Scientist: The target is the protein-export chaperone SecB from Leuconostoc: MAVINFNNYSITKANYNEVDSFVKPQDNEIHIQSKFDFKIIDNDSESKTVVLWFNVEDSDNLPFRINVEISGEFKYDKGQDHNDSGFDGFRANALAILYPYLRNVVSQLTLLSNKFPSFILPTVNMYAVVQKHDEAVGLIKEE

The starting design is a 93-residue minibinder: GVKASLEEEDGKYYFSFIYEDKNGKEVELDLELDENGNLVIKKASDEDLLKAFIAFYFRQMMLFLEATNIKEYAELLLEATKEFIEEFVKENQ

Folding the sequences together gives this model.
């Protein structure tokens, strides 16, 4: 029996838009600062919601916008948590379950564009992602 | 093949990729990567290359989340972009 159990997911945002105000750069410079991030919502001691997103916003100065957000419902079984890590100790596992769905939605949205070749986000080590997230959150929150 | 260079200055990385076929036709791509992992495409020889590279790079940017530091990311990006240029030329020649 697993410490965390995936119940279901839902796609809460799935948007792709061309940026009408995007005029081709005179100097051909393009800046890329897309965001991938996540958060955990503790509904109660057993019920956890994991939110995962991939966003390219207007401020990224690209000829398109893409916003994909997926919400996953998980059940945490404390009786199976032998190290008493809490749900937080299993964030990477939860993200590894959700990321393939996010990856698929991004692929399908970019496929609809005639301006750019479609792309598929790569497979990623979610332990590394969680570590980097914790470092960035600490740096940002250390005002 | 692809002539690729990577230069470092004050924590930023500067990439140059050049491929010339025997007819003298040139594919060129110039990039900058800052200390925070933000990428600037400085020059791309044509619009098809630019579009293809943007799609390629969205596949690669998640590698920054895995990399322990910007130098490691820059080295991974150098090799991946060399391969990208090789494939781009093959598919468009």
């Amino acid at each position: 029996m697993a410490v965390i159990n995936f119940n279901n997911y839902s796609i809460t945002k799935a948007n792709y838009n061309e940026v009408d105000s995007f005029v081709k750069p005179q100097d051909n410079e393009i800046h890329i600062q897309s965001k991938f991030d996540f958060k955990i919502i503790d509904n109660d001691s057993e019920s956890k919601t994991v939110v995962l997103w991939f966003n390219v916003e207007d401020s990224d100065n690209l000829p398109f916008r893409i916003n994909v957000e997926i919400s996953g419902e998980f059940k945490y079984d404390k009786g199976q948590d032998h190290n008493d890590s809490g749900f937080d100790g299993f964030r990477a596992n939860a993200l590894a379950i959700l990321y393939p769905y996010l990856r698929n939605v991004v692929s399908q949205l970019t496929l609809l564009s005639n301006k750019f070749p479609s792309f598929i986000l790569p497979t990623v080590n979610m332990y590394a992602v969680v570590q980097k997230h914790d470092e960035a959150v600490g740096l940002i929150k250390e005002e | 093949g692809v002539k690729a260079s990577l230069e470092e200055e004050d924590g930023k990385y500067y990439f140059s990729f050049i491929y010339e076929d025997k007819n003298g036709k040139e594919v060129e791509l110039d990039l900058e990567l800052d200390e925070n992992g933000n990428l600037v495409i400085k020059k791309a020889s044509d619009e098809d290359l630019l579009k293809a590279f943007i799609a390629f790079y969205f596949r690669q940017m998640m590698l920054f989340l895995e990399a322990t530091n910007i130098k490691e990311y820059a080295e991974l990006l150098l090799e991946a972009t060399k391969e990208f240029i090789e494939e781009f030329v093959k598919e468009n020649q």

Every structure and effect on binding here is a computed prediction, plausible but unmeasured.

What happens with V40I, A55S and R59Q in the binder?

Colleague: Together they are expected to help, and this candidate becomes the current lead. On the binder's fourth strand, I40 rests against target E29 and H31, as valine does. In its first helix, Q59 keeps arginine's contact with target F119, while S55 stays against target P117 and adds a hydrogen bond to its backbone. That bond may contribute, but no edit can be credited alone.

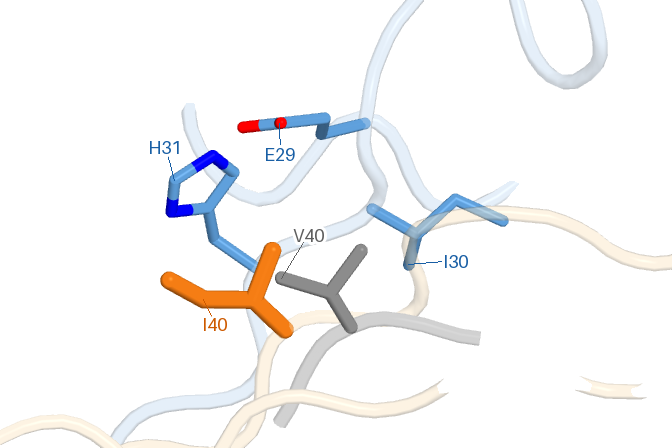
V40I beside target E29, I30 and H31, with the old side chain gray, the new one orange and target residues blue. In every panel, a dashed line is a polar contact in that particular model; the discussion ignores those that don't recur across predictions.

Scientist: What about S55D in that helix?

Colleague: It scores far below the current lead, so serine stays. The binder can no longer be placed reliably on SecB. Aspartate probably suffers from bringing a negative charge against target P117, and it cannot donate a hydrogen bond as serine can.

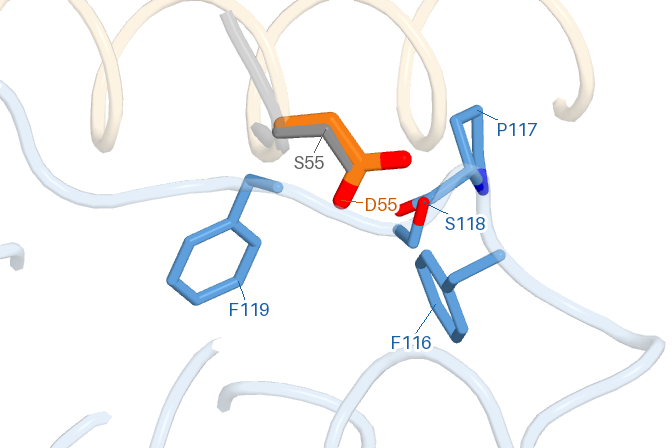
S55D laid onto the earlier design's pose, near target F116, P117, S118 and F119.

Scientist: And I41T with E66Q?

Colleague: The pair is expected to hurt badly and is dropped. In the current lead, binder I41 pairs its backbone with target I30 and packs against it, while binder E66 touches target N125. Threonine may offer too little hydrophobic surface, but the new arrangement is too uncertain to inspect, and either edit could be responsible.

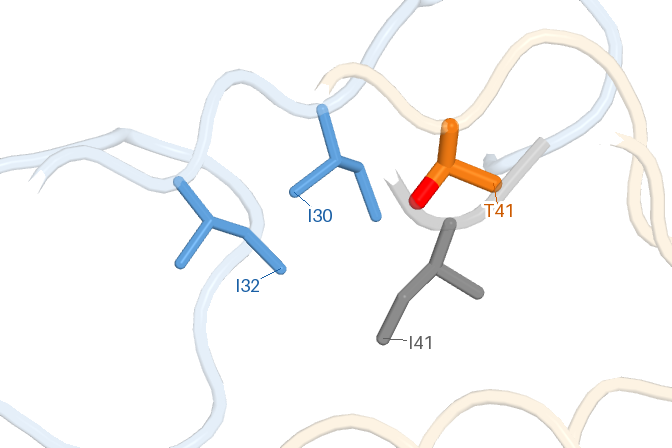
I41T beside target I30 and I32.

Scientist: How does F58Y fare?

Colleague: It scores below the current lead and is not kept. Binder F58 reaches from the helix into a hydrophobic pocket of target I32, F54, V56, L62, F64 and F119. Tyrosine gains target I66 and a hydrogen bond to the backbone of target F64, but loses L62 and F119. The bond apparently fails to repay burying a hydroxyl and shifting the packing.

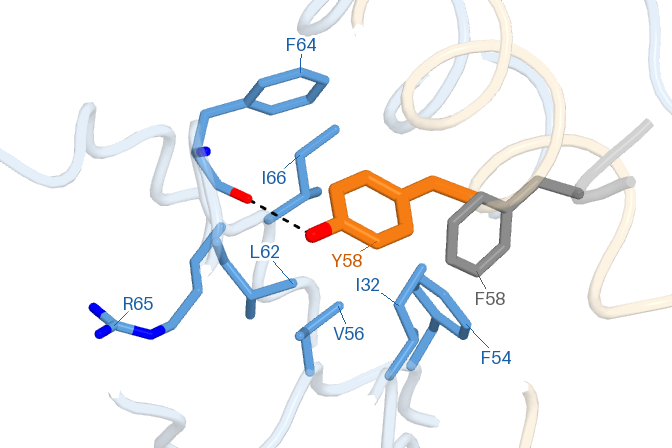
F58Y among target I32, F54, V56, L62, F64 and I66.

Scientist: What do N38L, I54W and S55M do together?

Colleague: They are expected to hurt greatly, so none is carried forward. Before the edits, binder N38 touches target Q33, binder I54 fits against target L62, P63 and F64, and binder S55 bonds to target P117. Afterward, no dependable complex emerges. The larger helix residues may crowd the interface.

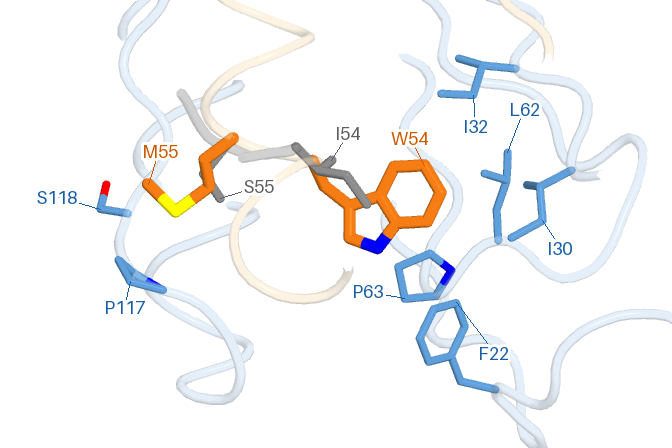
I54W and S55M near target F22, I30, L62, P63 and P117.

Scientist: And I54A combined with E66Y?

Colleague: This candidate falls far below the current lead, which stands. Its placement on the target is unresolved. Alanine would remove much of the packing against target L62, P63 and F64, while tyrosine would put a bulky ring by target N125. Either could explain the loss.

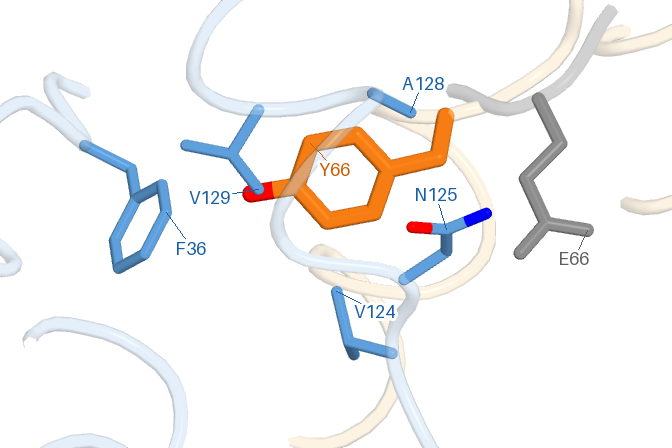
E66Y near target F36, V124, N125, A128 and V129.

Scientist: What does F58L do?

Colleague: It is expected to help and joins the current lead. Leucine keeps target V56, F64 and F119 but gives up I32, F54 and L62. Meanwhile, binder M61 gains target S34, and binder M62 gains target F54 and Y99. A smaller hydrophobic side chain may let the neighboring helix turn settle closer.

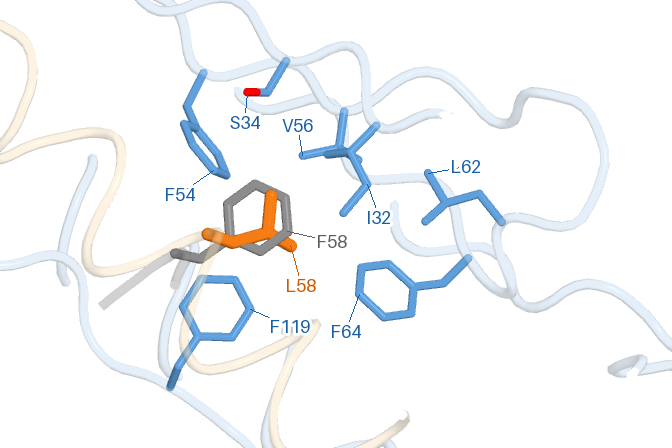
F58L among target I32, F54, V56, L62, F64 and F119.

Scientist: How about A67M and T68K, in the loop after the helix?

Colleague: They score above the current lead, and both are kept. Binder M67 retains alanine's backbone hydrogen bond to target K132, and binder K68, like threonine, only grazes that lysine. These contacts explain little, although binder L65 and E66 now meet target V124, with E66 leaving target A128. The helix end may sit more favorably.

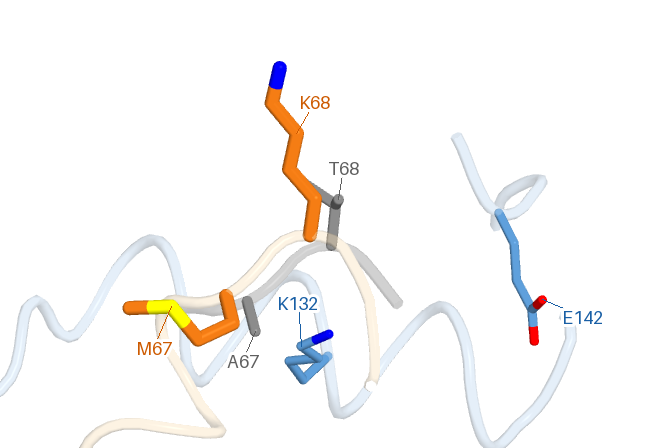
A67M and T68K near target K132 and E142.

Scientist: What about E66M on its own?

Colleague: That edit is expected to hurt, so glutamate stays. Binder E66 lies against target V124 and N125 and hydrogen-bonds to the N125 backbone. Methionine only brushes target N125 and A128, and binder L65 loses target V124. This suggests that the polar bond holds the helix end in place.

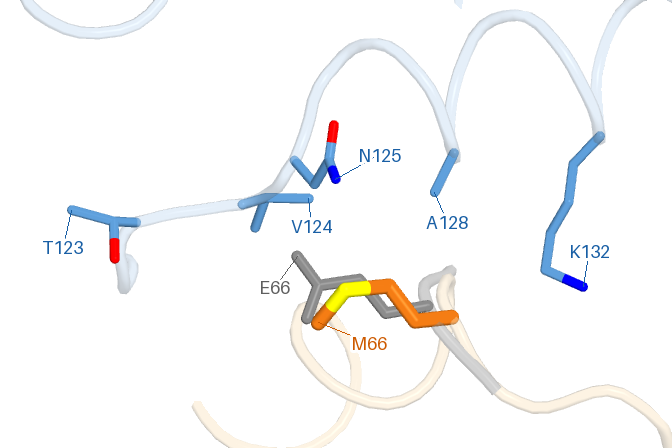
E66M beside target T123, V124, N125, A128 and K132.

Scientist: And S55P with L63Y?

Colleague: This candidate scores above the current lead and replaces it. Proline trades serine's bond and packing at target P117 for contact with target F119. Binder Y63 rests on target P122 as leucine does, and binder Q59 gains a hydrogen bond to the backbone of target I120. Proline often disrupts helices, but here it might adjust the local shape usefully. Its effect cannot be separated from tyrosine's.

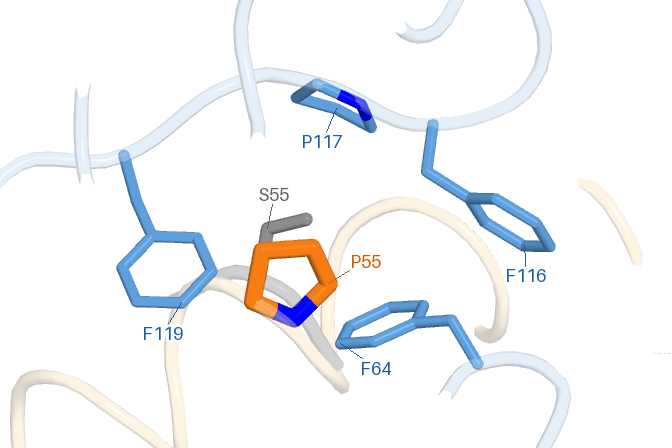
S55P near target F64, F116, P117 and F119.

Scientist: What comes of L39D, E66F and M67F?

Colleague: They are expected to hurt severely and are discarded, with no trustworthy bound structure predicted. Binder L39 normally pairs with and packs against target I32, where a charge would probably fit poorly. E66F also removes the side chain that bonds to target N125. Binder M67 holds target K132 through its backbone, so that edit's role is less clear.

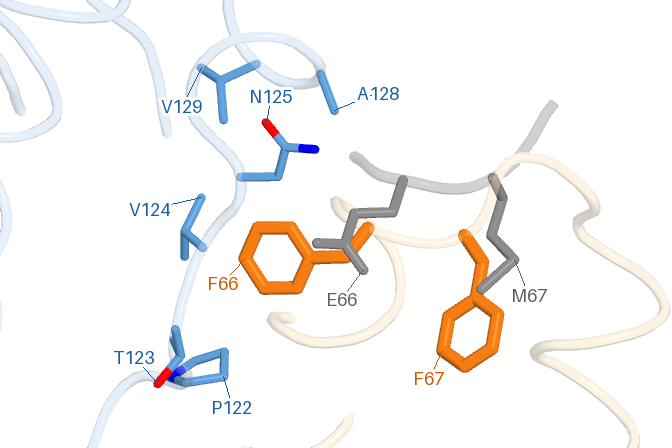
E66F and M67F near target P122, V124, N125, A128 and V129.

Scientist: How does K43F, on the fourth strand, compare?

Colleague: It scores about level with the current lead and is not adopted. Lysine only skims target Q26, and phenylalanine finds no lasting partner. Binder E47, L50 and L65 lose contact with target K24, P25 and V124, respectively, at no evident cost.

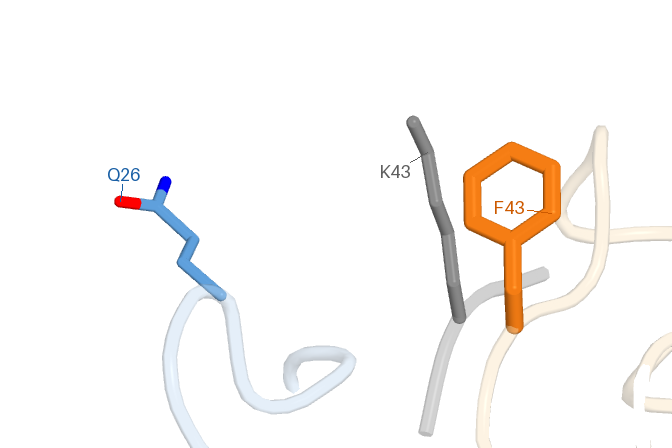
K43F near target Q26.

Scientist: What about A44G, L58I and E66D?

Colleague: The candidate lands far below the current lead and is set aside. Binder I58 keeps leucine's partners and adds target F54, but the shorter D66 loses the bond to target N125. G44 gives up a faint contact with target P25, and binder L50 leaves target P25 and I30. Aspartate's short reach or a strand loosened by glycine could be responsible, though isoleucine's branching may also matter.

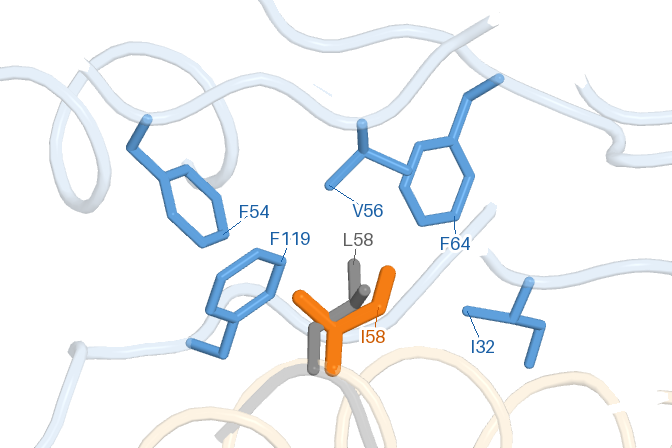
L58I among target I32, F54, V56, F64 and F119.

Scientist: And L58F, Q59Y and F64Q in the binder's helix?

Colleague: These are expected to hurt considerably, leaving the current lead unchanged. F58 regains its wider pocket contacts, while Y59 exchanges target F119 and the I120 backbone bond for packing on target L121 and P122. Binder position 64 hardly reaches target K132 either way. The earlier preference for leucine and the lost bond both offer plausible explanations.

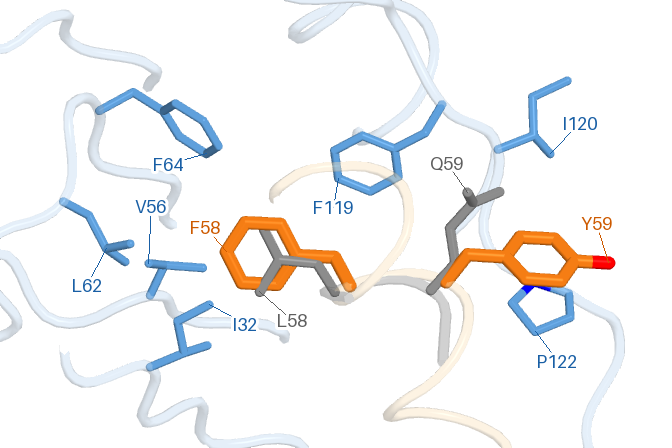
L58F and Q59Y near target V56, F64, F119, I120 and P122.

Scientist: What happens with I40A, S45M and A52L?

Colleague: They are expected to make little difference and are not kept. A40 loses most of the packing on target E29 and H31, and loop residue M45 loses serine's light touch on target K24 and Q26. In the helix, L52 and P55 gain packing on target P117, and L58 reaches target I32. Gains and losses may cancel.

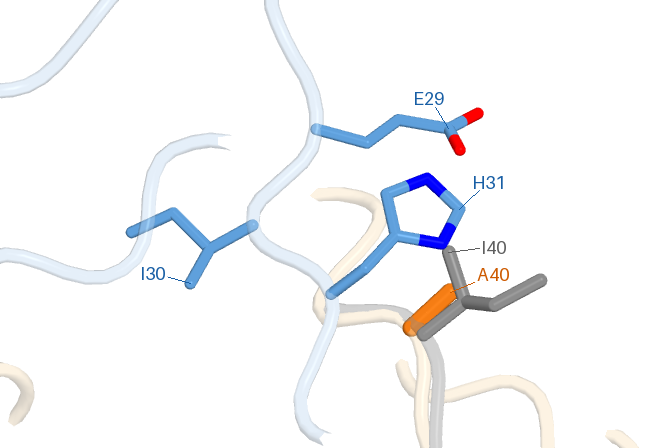
I40A beside target E29, I30 and H31.

Scientist: How about I41Y, A44L and M62N?

Colleague: They score far below the current lead and are rejected, with no convincing placement on SecB. Binder M62 normally nestles among target F36, F54, Y99, L121, P122 and V124, a largely hydrophobic site that short, polar asparagine would probably fill poorly. The larger strand residues might also crowd target I30 and P25.

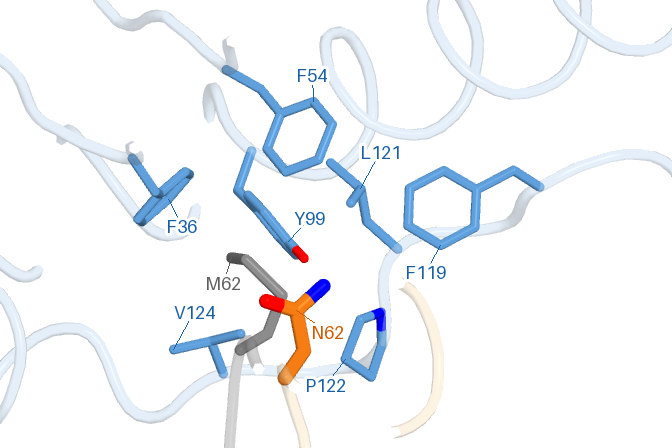
M62N among target F36, F54, Y99, L121, P122 and V124.

Scientist: And I41Y with F64D?

Colleague: This pair is expected to hurt substantially, so the current lead holds. How the candidate would dock is unclear. Binder F64 scarcely meets target K132, which casts suspicion on tyrosine replacing isoleucine against target I30. However, aspartate could also destabilize the binder's helix.

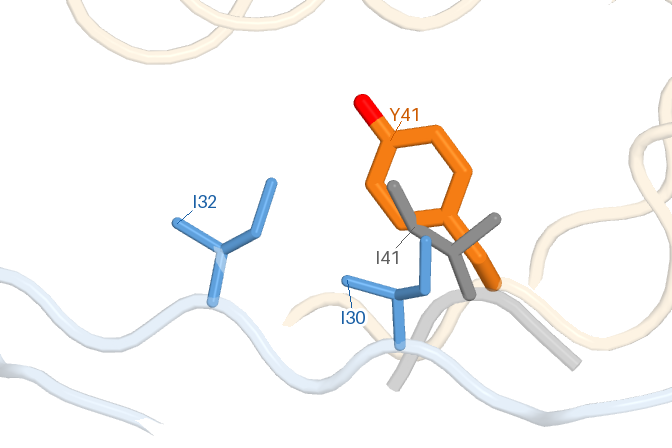
I41Y beside target I30 and I32.

Scientist: Which design is best overall?

Colleague: The one carrying V40I, A55P, F58L, R59Q, L63Y, A67M and T68K. It scores far above the start, with a confidently predicted interface. Its sequence is: GVKASLEEEDGKYYFSFIYEDKNGKEVELDLELDENGNLIIKKASDEDLLKAFIPFYLQQMMYFLEMKNIKEYAELLLEATKEFIEEFVKENQ

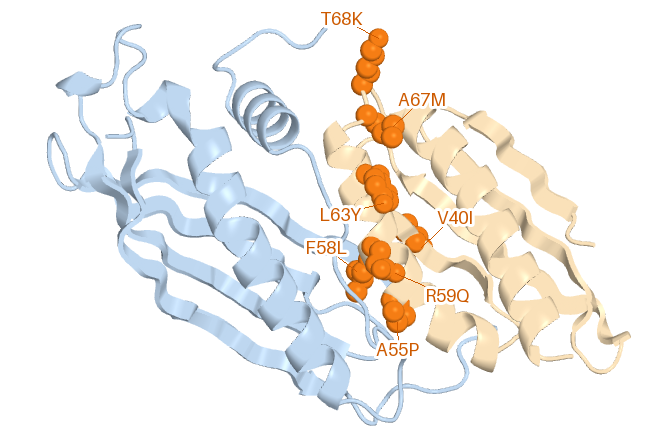
The final complex, with the target pale blue, the binder pale orange and side chains that differ from the start as orange spheres.

Scientist: What does this target want from a binder?

Colleague: The predictions favor a paired strand beside a largely hydrophobic helix face. On the strand, binder L39 and I41 supply backbone hydrogen bonds and aliphatic packing to target I32 and I30. On the helix, I54, L58 and M62 cover the target's nonpolar surface, with leucine preferred over an aromatic ring at 58. Polar Q59 and E66 reach the backbone of target I120 and N125, and the following loop's backbone holds target K132. Binder position 55 accommodates compact, uncharged residues, while 40, 43 and 45 appear more tolerant.

The predictions argue directly against aspartate at binder position 55, tyrosine at 58 and methionine at 66. Less certainly, because the edits come in groups, they discourage charge at 39, polar or bulky replacements at 41, large size changes at 54 and a short polar side chain at 62.